A helix lying beside a β-strand poses a mixed chemical problem for a binder. At this site on a DUF503 domain-containing protein from a Bacillota bacterium, the helix sets charges of both signs among nonpolar side chains, while the strand offers backbone groups for hydrogen bonding. The binder is a nanobody, with three variable loops (CDR1 to CDR3) on a supporting framework. All structures here are computed, and changes in binding are judged by prediction rather than at the bench.

Target sequence: MVIGVLEIQLYLHGVRSLKGKRSLLQPLLHKLRRKFNVSVLETGARDLWQRSEVAVVCAAATPALAHRELEAVLAFTQREPGLEISDYTLEII

Starting nanobody: QVQLVESGGGLVQVGGSLRLSCVVSGSIPHFGPVGWYRQAPGKRREMVADITSYGNTDYAGSVKGRFTISRDNAKKTSYLQMNNVKPEDTGVYYCRLLSGGGYWGQGTQVTVSS

Computed backbone of the complex, before any changes:
């Protein structure tokens, strides 16, 4: 059993308030929890309205399975309108 | 330094076909997910198709059944096969690579004429 950890840095286009940020970010987090077998939370930049740091964690039987799941999360996140992935790290423990 | 170069764009008649290529050069830790996007004049850039390094694909509804995304990991290249093209497929096509960071190509113009 391995643990996969994906940390994503997001830029939020056109967001002008923390309330506006939550309206864009919360639907994404909800979709990720529903579609994938992962734990998801915002881990940083909570006070910045155009940026977010999001962590996604999965347990998997093998490193390849964890990597595949987290890459699918990454692609799904990139499809969300109004969000742009600026950086990420993917680690298997 | 990472570069993405799209090619294969041009003029194509309605109902015709084109194949776009996106070649990645430079040092990357992993040839990760690739997406194809397009932007028509006056419109937002929209996702067309994407593919993970494991071959999992997704398509916009407007192109499903007509376009096929593929990749050659040895060549660090992605392809977008565009069949039965329509006037609404006109636009600049961009590839995007996720590999630690997000990278964009400069785009290739596709123009569908009747």
């Amino acid at each position: 059993m391995v643990i996969g950890v994906l940390e994503i840095q997001l830029y939020l286009h056109g967001v002008r308030s923390l309330k506006g940020k939550r309206s864009l970010l919360q639907p994404l987090l909800h979709k990720l929890r529903r579609k994938f077998n992962v734990s998801v939370l915002e881990t940083g930049a909570r006070d910045l309205w155009q940026r977010s740091e999001v962590a996604v964690v999965c347990a998997a039987a093998t490193p390849a399975l964890a990597h595949r799941e987290l890459e699918a999360v990454l692609a799904f996140t990139q499809r969300e309108p109004g969000l742009e992935i600026s950086d990420y790290t993917l680690e298997i423990i | 330094q990472v570069q993405l170069v799209e090619s294969g764009g041009g003029l194509v008649q309605v109902g015709g076909s084109l194949r776009l290529s996106c070649v990645v050069s430079g040092s990357i830790p992993h040839f990760g997910p690739v997406g194809w996007y397009r932007q028509a004049p006056g419109k937002r850039r929209e996702m067309v198709a994407d593919i993970t390094s494991y071959g999992n694909t997704d398509y916009a509804g407007s192109v499903k059944g007509r376009f096929t995304i593929s990749r050659d990991n040895a060549k660090k290249t992605s392809y977008l096969q565009m069949n039965n093209v329509k006037p609404e497929d006109t636009g600049v096509y961009y590839c995007r690579l996720l590999s630690g960071g997000g990278y964009w190509g400069q785009g290739t113009q596709v123009t569908v004429s009747s």

Residues are numbered sequentially along each chain, not by an antibody scheme. Each design modifies the running best, initially the starting nanobody, and is compared with it.

The first change is L98F, in CDR3. The binder's Leu98 nestles against the target's Leu74, Gln78, Ile85 and Tyr88, where helix meets strand, and its backbone hydrogen-bonds to Tyr88. This design is a much poorer predicted binder. It has no reliable modelled position on the target, but a rigid ring may simply be too bulky here.

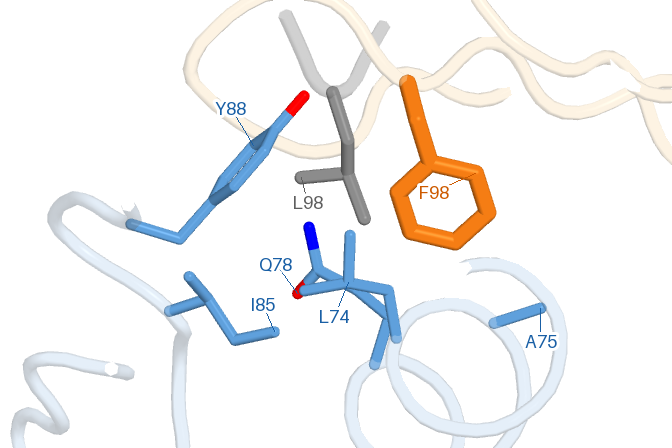
L98F beside the target's Leu74, Gln78, Ile85 and Tyr88, with the old side chain gray, the new one orange and target residues blue. These views use one predicted model apiece and draw its polar contacts as dashes; the text counts only contacts that most of the models share.

Y54E alters CDR2, where the binder's Tyr54 lies against the target's His67, Arg68 and Glu71 and hydrogen-bonds to His67. The result is a far poorer predicted binder, with no trustworthy pose. Glutamate might seem a match for Arg68, but it gives up the ring's broad surface and could repel Glu71.

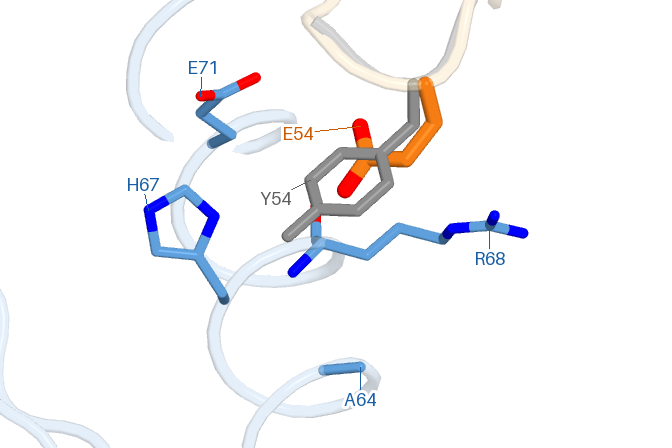
Y54E, overlaid on the earlier pose, with the target's His67, Arg68 and Glu71.

Y54H and R96Y come together. Besides Tyr54, they replace the binder's Arg96, which rests against the target's Gln78 and Glu84, forms a salt bridge with Glu84, and hydrogen-bonds to Gln78 and the Ile85 backbone. The pair makes a much poorer predicted binder. Its placement is uncertain, and the loss cannot be assigned to either change alone.

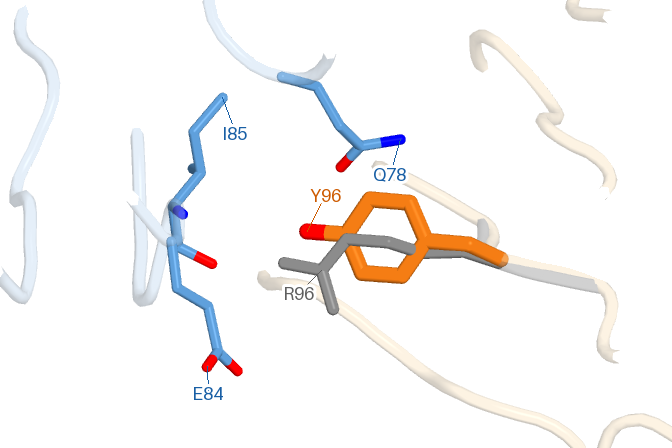
R96Y, overlaid on the earlier pose, with the target's Gln78, Glu84 and Ile85.

G32A adds a methyl group in CDR1, where the binder's Gly32 only grazes the target's Glu71. The design is a far poorer predicted binder, and the model cannot place it convincingly. Lost contacts hardly explain this; the loop may need a backbone conformation that glycine adopts most easily.

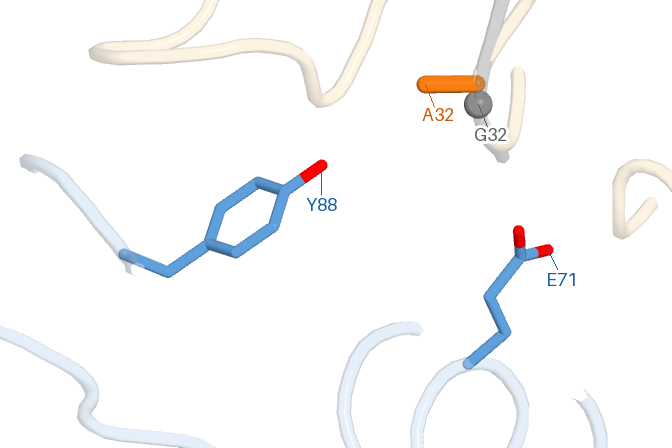
G32A near the target's Glu71 and Tyr88.

L98S puts a small polar side chain where the binder's leucine meets the target's Leu74, Gln78, Ile85 and Tyr88. A much poorer predicted binder results, again without a dependable pose. Serine probably leaves this largely nonpolar space underfilled, which, taken with phenylalanine, suggests a narrow size requirement.

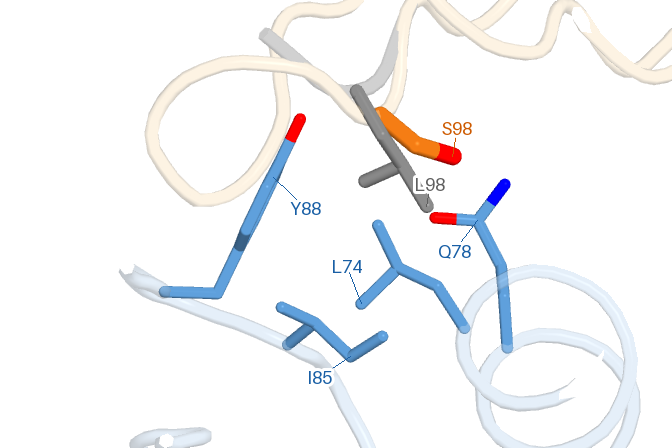
L98S, overlaid on the earlier pose, with the target's Leu74, Gln78, Ile85 and Tyr88.

Y54R brings positive charge to the binder position that covers the target's His67, Arg68 and Glu71. It is a far poorer predicted binder, with no settled pose. Since neither charge substitutes for tyrosine, the ring's shape and hydroxyl probably matter more than pairing with a charged neighbor.

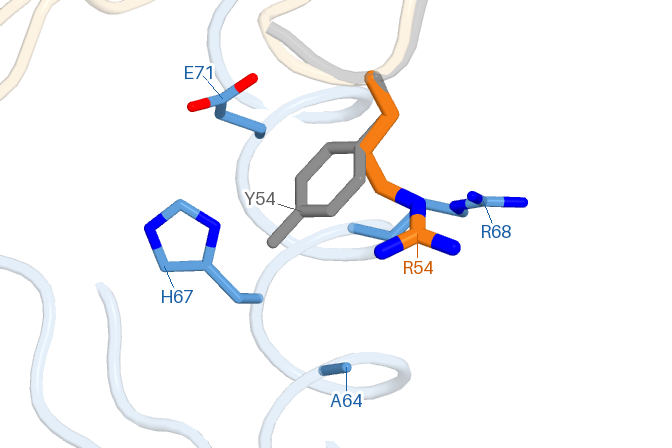
Y54R, overlaid on the earlier pose, with the target's His67, Arg68 and Glu71.

P33V replaces a CDR1 proline that leans on the target's Glu71. This design is a better predicted binder and becomes the running best. Val33 keeps that contact and also reaches the target's Ala75, one helical turn along, so its branched side chain plausibly covers more nonpolar surface.

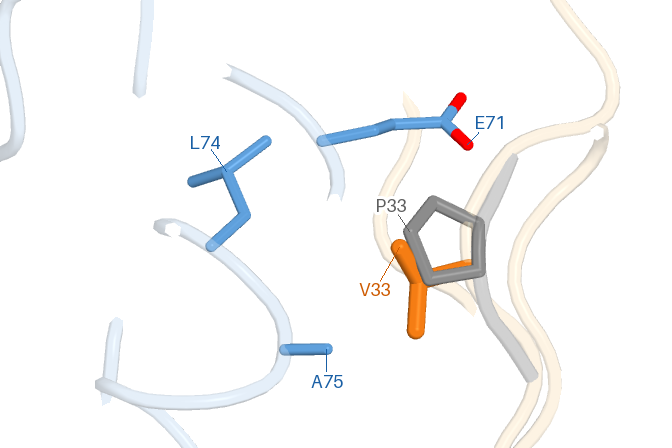
P33V beside the target's Glu71, Leu74 and Ala75.

N56E changes a CDR2 asparagine that scarcely reaches the target's Arg68. It yields a better predicted binder, and Glu56 is carried forward with Val33. The glutamate lies against Arg68 and forms a salt bridge with it, while the binder's Tyr37 gains contact with the target's Gln78. Extra length and a complementary charge likely account for the gain.

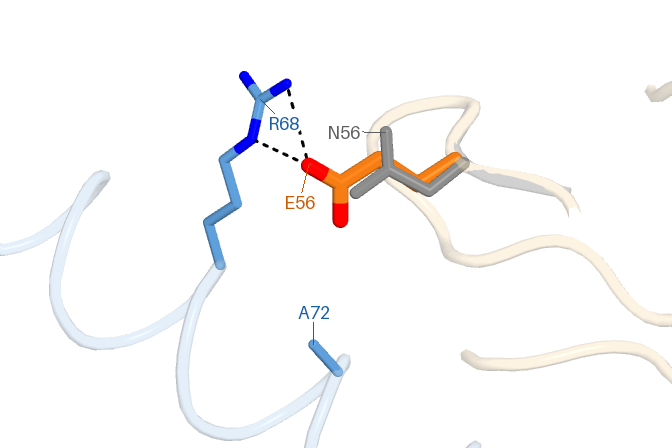
N56E with the target's Arg68 and Ala72.

E56Y and G101I replace that Arg68-paired glutamate and a CDR3 glycine that just brushes the target's Ser86, Asp87 and Tyr88. Together they give a much poorer predicted binder. Tyr56 still touches Arg68 but cannot form the salt bridge, Ile101 meets Asp87, and the binder's Leu98 loses the target's Leu74. The missing charge pair or a nonpolar group beside aspartate could each contribute.

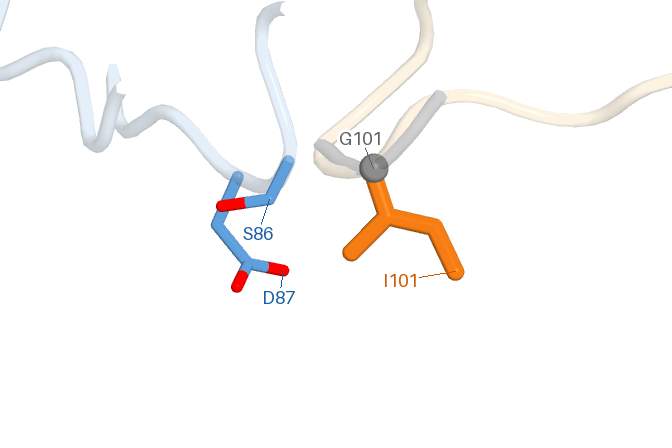
G101I beside the target's Ser86 and Asp87.

G32W installs the largest side chain at the binder glycine that skims the target's Glu71. The design is a far poorer predicted binder. Trp32 touches the target's His67, Glu71, Tyr88 and Leu90 and hydrogen-bonds to His67, but the binder's His30 loses its contacts with His67 and Glu71, and Arg96 its hydrogen bond to Gln78. As with alanine, a side chain here may distort the loop, and new contacts need not repay that cost.

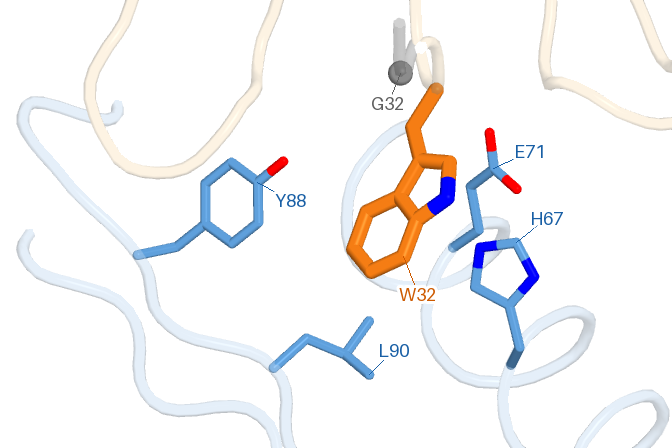
G32W among the target's His67, Glu71, Tyr88 and Leu90.

Y54T shortens the binder side chain spanning the target's His67, Arg68 and Glu71. This is a much poorer predicted binder. Thr54 makes only a glancing contact with Arg68, while the binder's Tyr37 and Leu98 lose Gln78 and Leu74, respectively. A hydroxyl seems insufficient without the ring's reach.

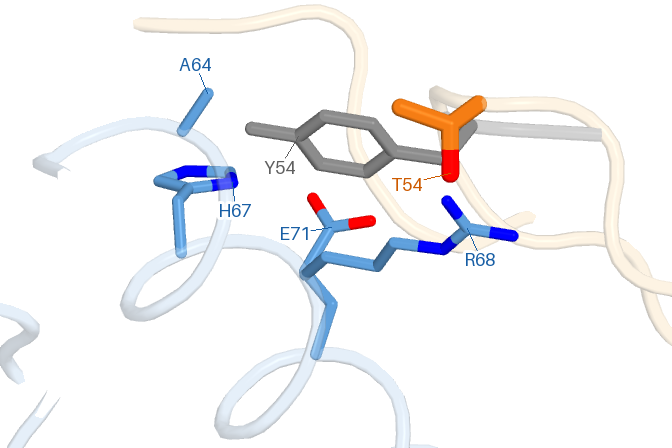
Y54T with the target's His67, Arg68 and Glu71.

G100R alters a CDR3 glycine whose backbone hydrogen-bonds to the target's Tyr88. The outcome is a poorer predicted binder. Arg100 preserves that bonding but adds no contact, and the binder's Tyr37 and Arg96 both lose hold of the target's Gln78. Accommodating the long side chain may shift the binder against the helix.

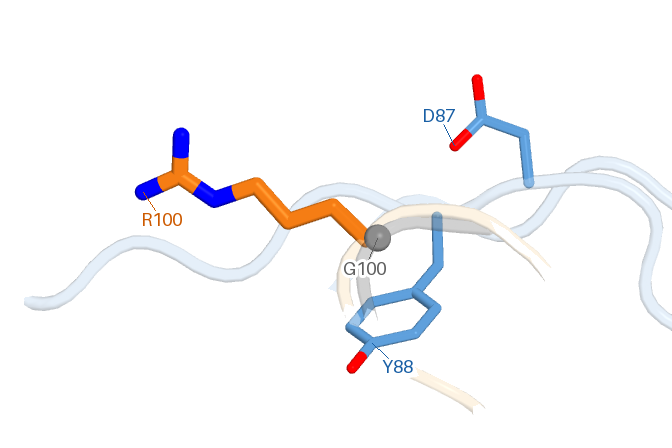
G100R near the target's Asp87 and Tyr88.

H30R replaces a CDR1 histidine that rests on the target's His67 and hydrogen-bonds to Glu71. It is a comparable predicted binder, so the running best stands. Arg30 keeps the His67 contact and forms a salt bridge with Glu71, but the binder's Tyr37 loses Gln78 and Leu98 loses Leu74, so gains and losses may cancel.

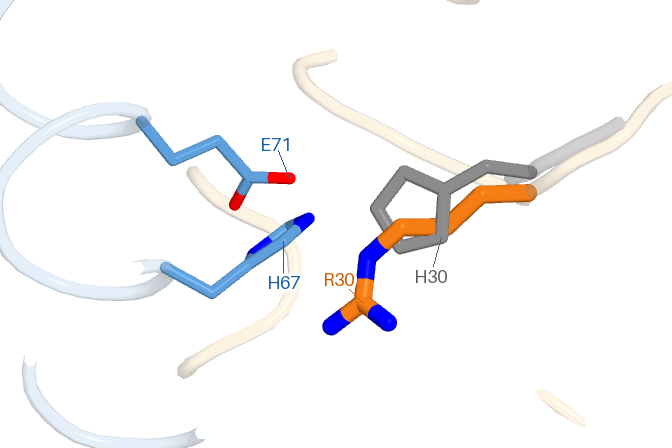
H30R with the target's His67 and Glu71.

D58E and G101K change the binder's Asp58, which lies against the target's Arg79 in a salt bridge, and Gly101, at the fringe of Ser86, Asp87 and Tyr88. The pair is a better predicted binder, and both changes enter the running best. Glu58 touches Arg79 without the salt bridge, and Lys101 still only brushes the strand, so the contacts do not explain the gain. Longer-range attraction between Lys101 and Asp87 is possible, but neither change is tested alone.

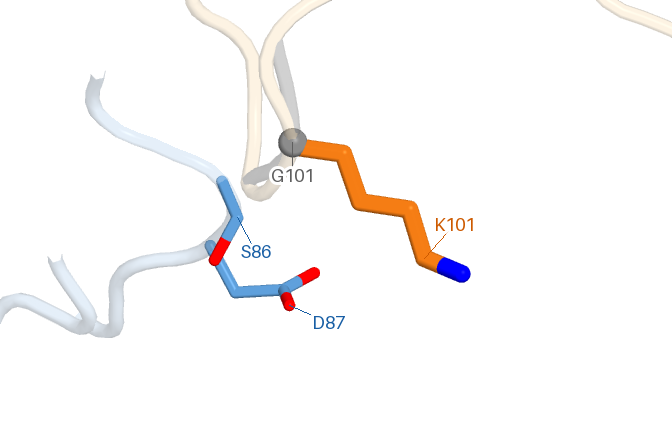
G101K beside the target's Ser86 and Asp87.

L98F returns on this background, replacing the binder leucine set among the target's Leu74, Gln78, Ile85 and Tyr88. It is a far poorer predicted binder. Phe98 touches the same residues but lacks the backbone hydrogen bond to Tyr88. The binder's Gly100 and Gly102 lose their backbone pairing with Tyr88 and Ser86, and Val33 loses Ala75. The larger ring appears to pry CDR3 from the strand.

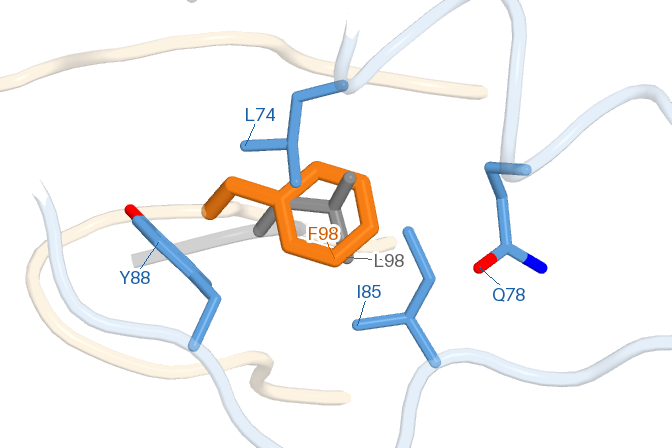
L98F among the target's Leu74, Gln78, Ile85 and Tyr88.

R96L removes the binder arginine that contacts the target's Gln78 and bonds to Gln78, Glu84 and the Ile85 backbone. The design is an about equal predicted binder and is not kept. Leu96 retains only the packing against Gln78, and the binder's Gly102 loses its pairing with Ser86. Arginine's polar bonds may bring little net benefit, since forming them means giving up bonds to water.

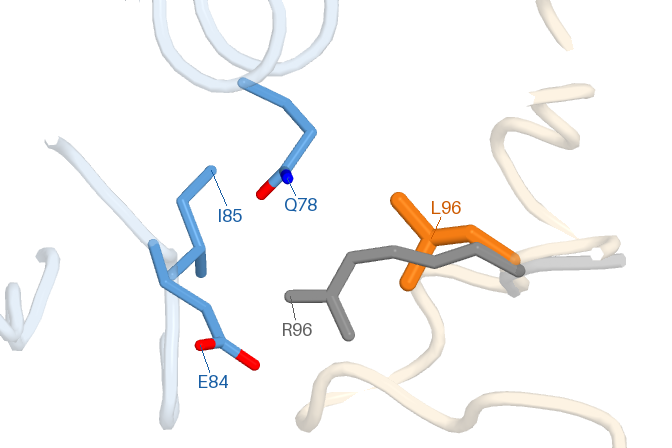
R96L with the target's Gln78, Glu84 and Ile85.

R96Y, now alone, replaces the same arginine and its links to the target's Gln78, Glu84 and Ile85. It is neither a better nor a poorer predicted binder, and the running best stays. Tyr96 rests on Gln78, and the binder's Tyr37 gains a hydrogen bond to that residue's backbone. This tolerance points toward Y54H as the cause of the earlier pair's decline, although the backgrounds differ.

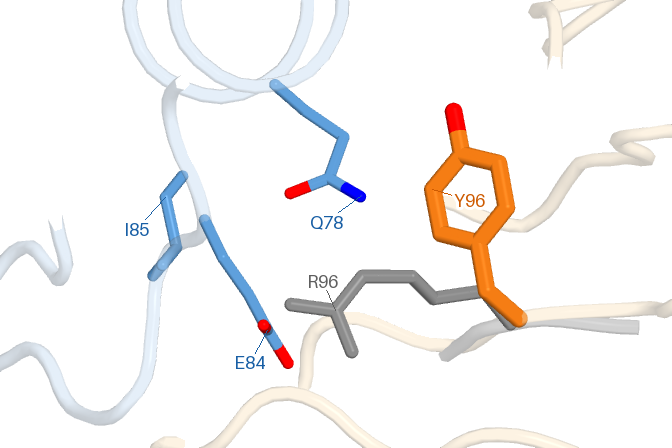
R96Y with the target's Gln78, Glu84 and Ile85.

The best design overall carries P33V, N56E, D58E and G101K. It is a far better predicted binder than the starting nanobody, and its interface is modelled with confidence.

Final nanobody: QVQLVESGGGLVQVGGSLRLSCVVSGSIPHFGVVGWYRQAPGKRREMVADITSYGETEYAGSVKGRFTISRDNAKKTSYLQMNNVKPEDTGVYYCRLLSGKGYWGQGTQVTVSS

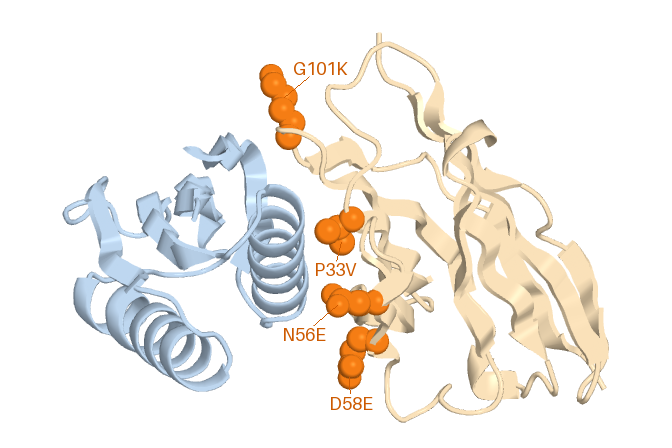
The whole final complex, with the target pale blue, the binder pale orange and side chains that differ from the start as orange spheres.

Along the target's helix, the predictions favor tyrosine at binder position 54 against His67 and Arg68, valine at 33 over Glu71 and Ala75, and glutamate at 56 paired with Arg68. The binder's Ser53 hydrogen-bonds to Glu71 and its Asp50 pairs with Arg79, though neither is varied. Between helix and strand, the preference is for leucine at 98, which apparently fills the space while letting the backbone of Gly100 and Gly102 pair with the target's Tyr88 and Ser86. Glu58 and Lys101 are supported only as a pair. Position 30 accepts histidine or arginine, and 96 accepts arginine, leucine or tyrosine, each touching Gln78.

The predictions argue against adding a side chain at binder position 32, placing arginine at 100, exchanging Tyr54 for a charged or small residue, and making Leu98 either bulkier or small and polar. This target appears to want a close fit at those positions, with complementary charge added around them.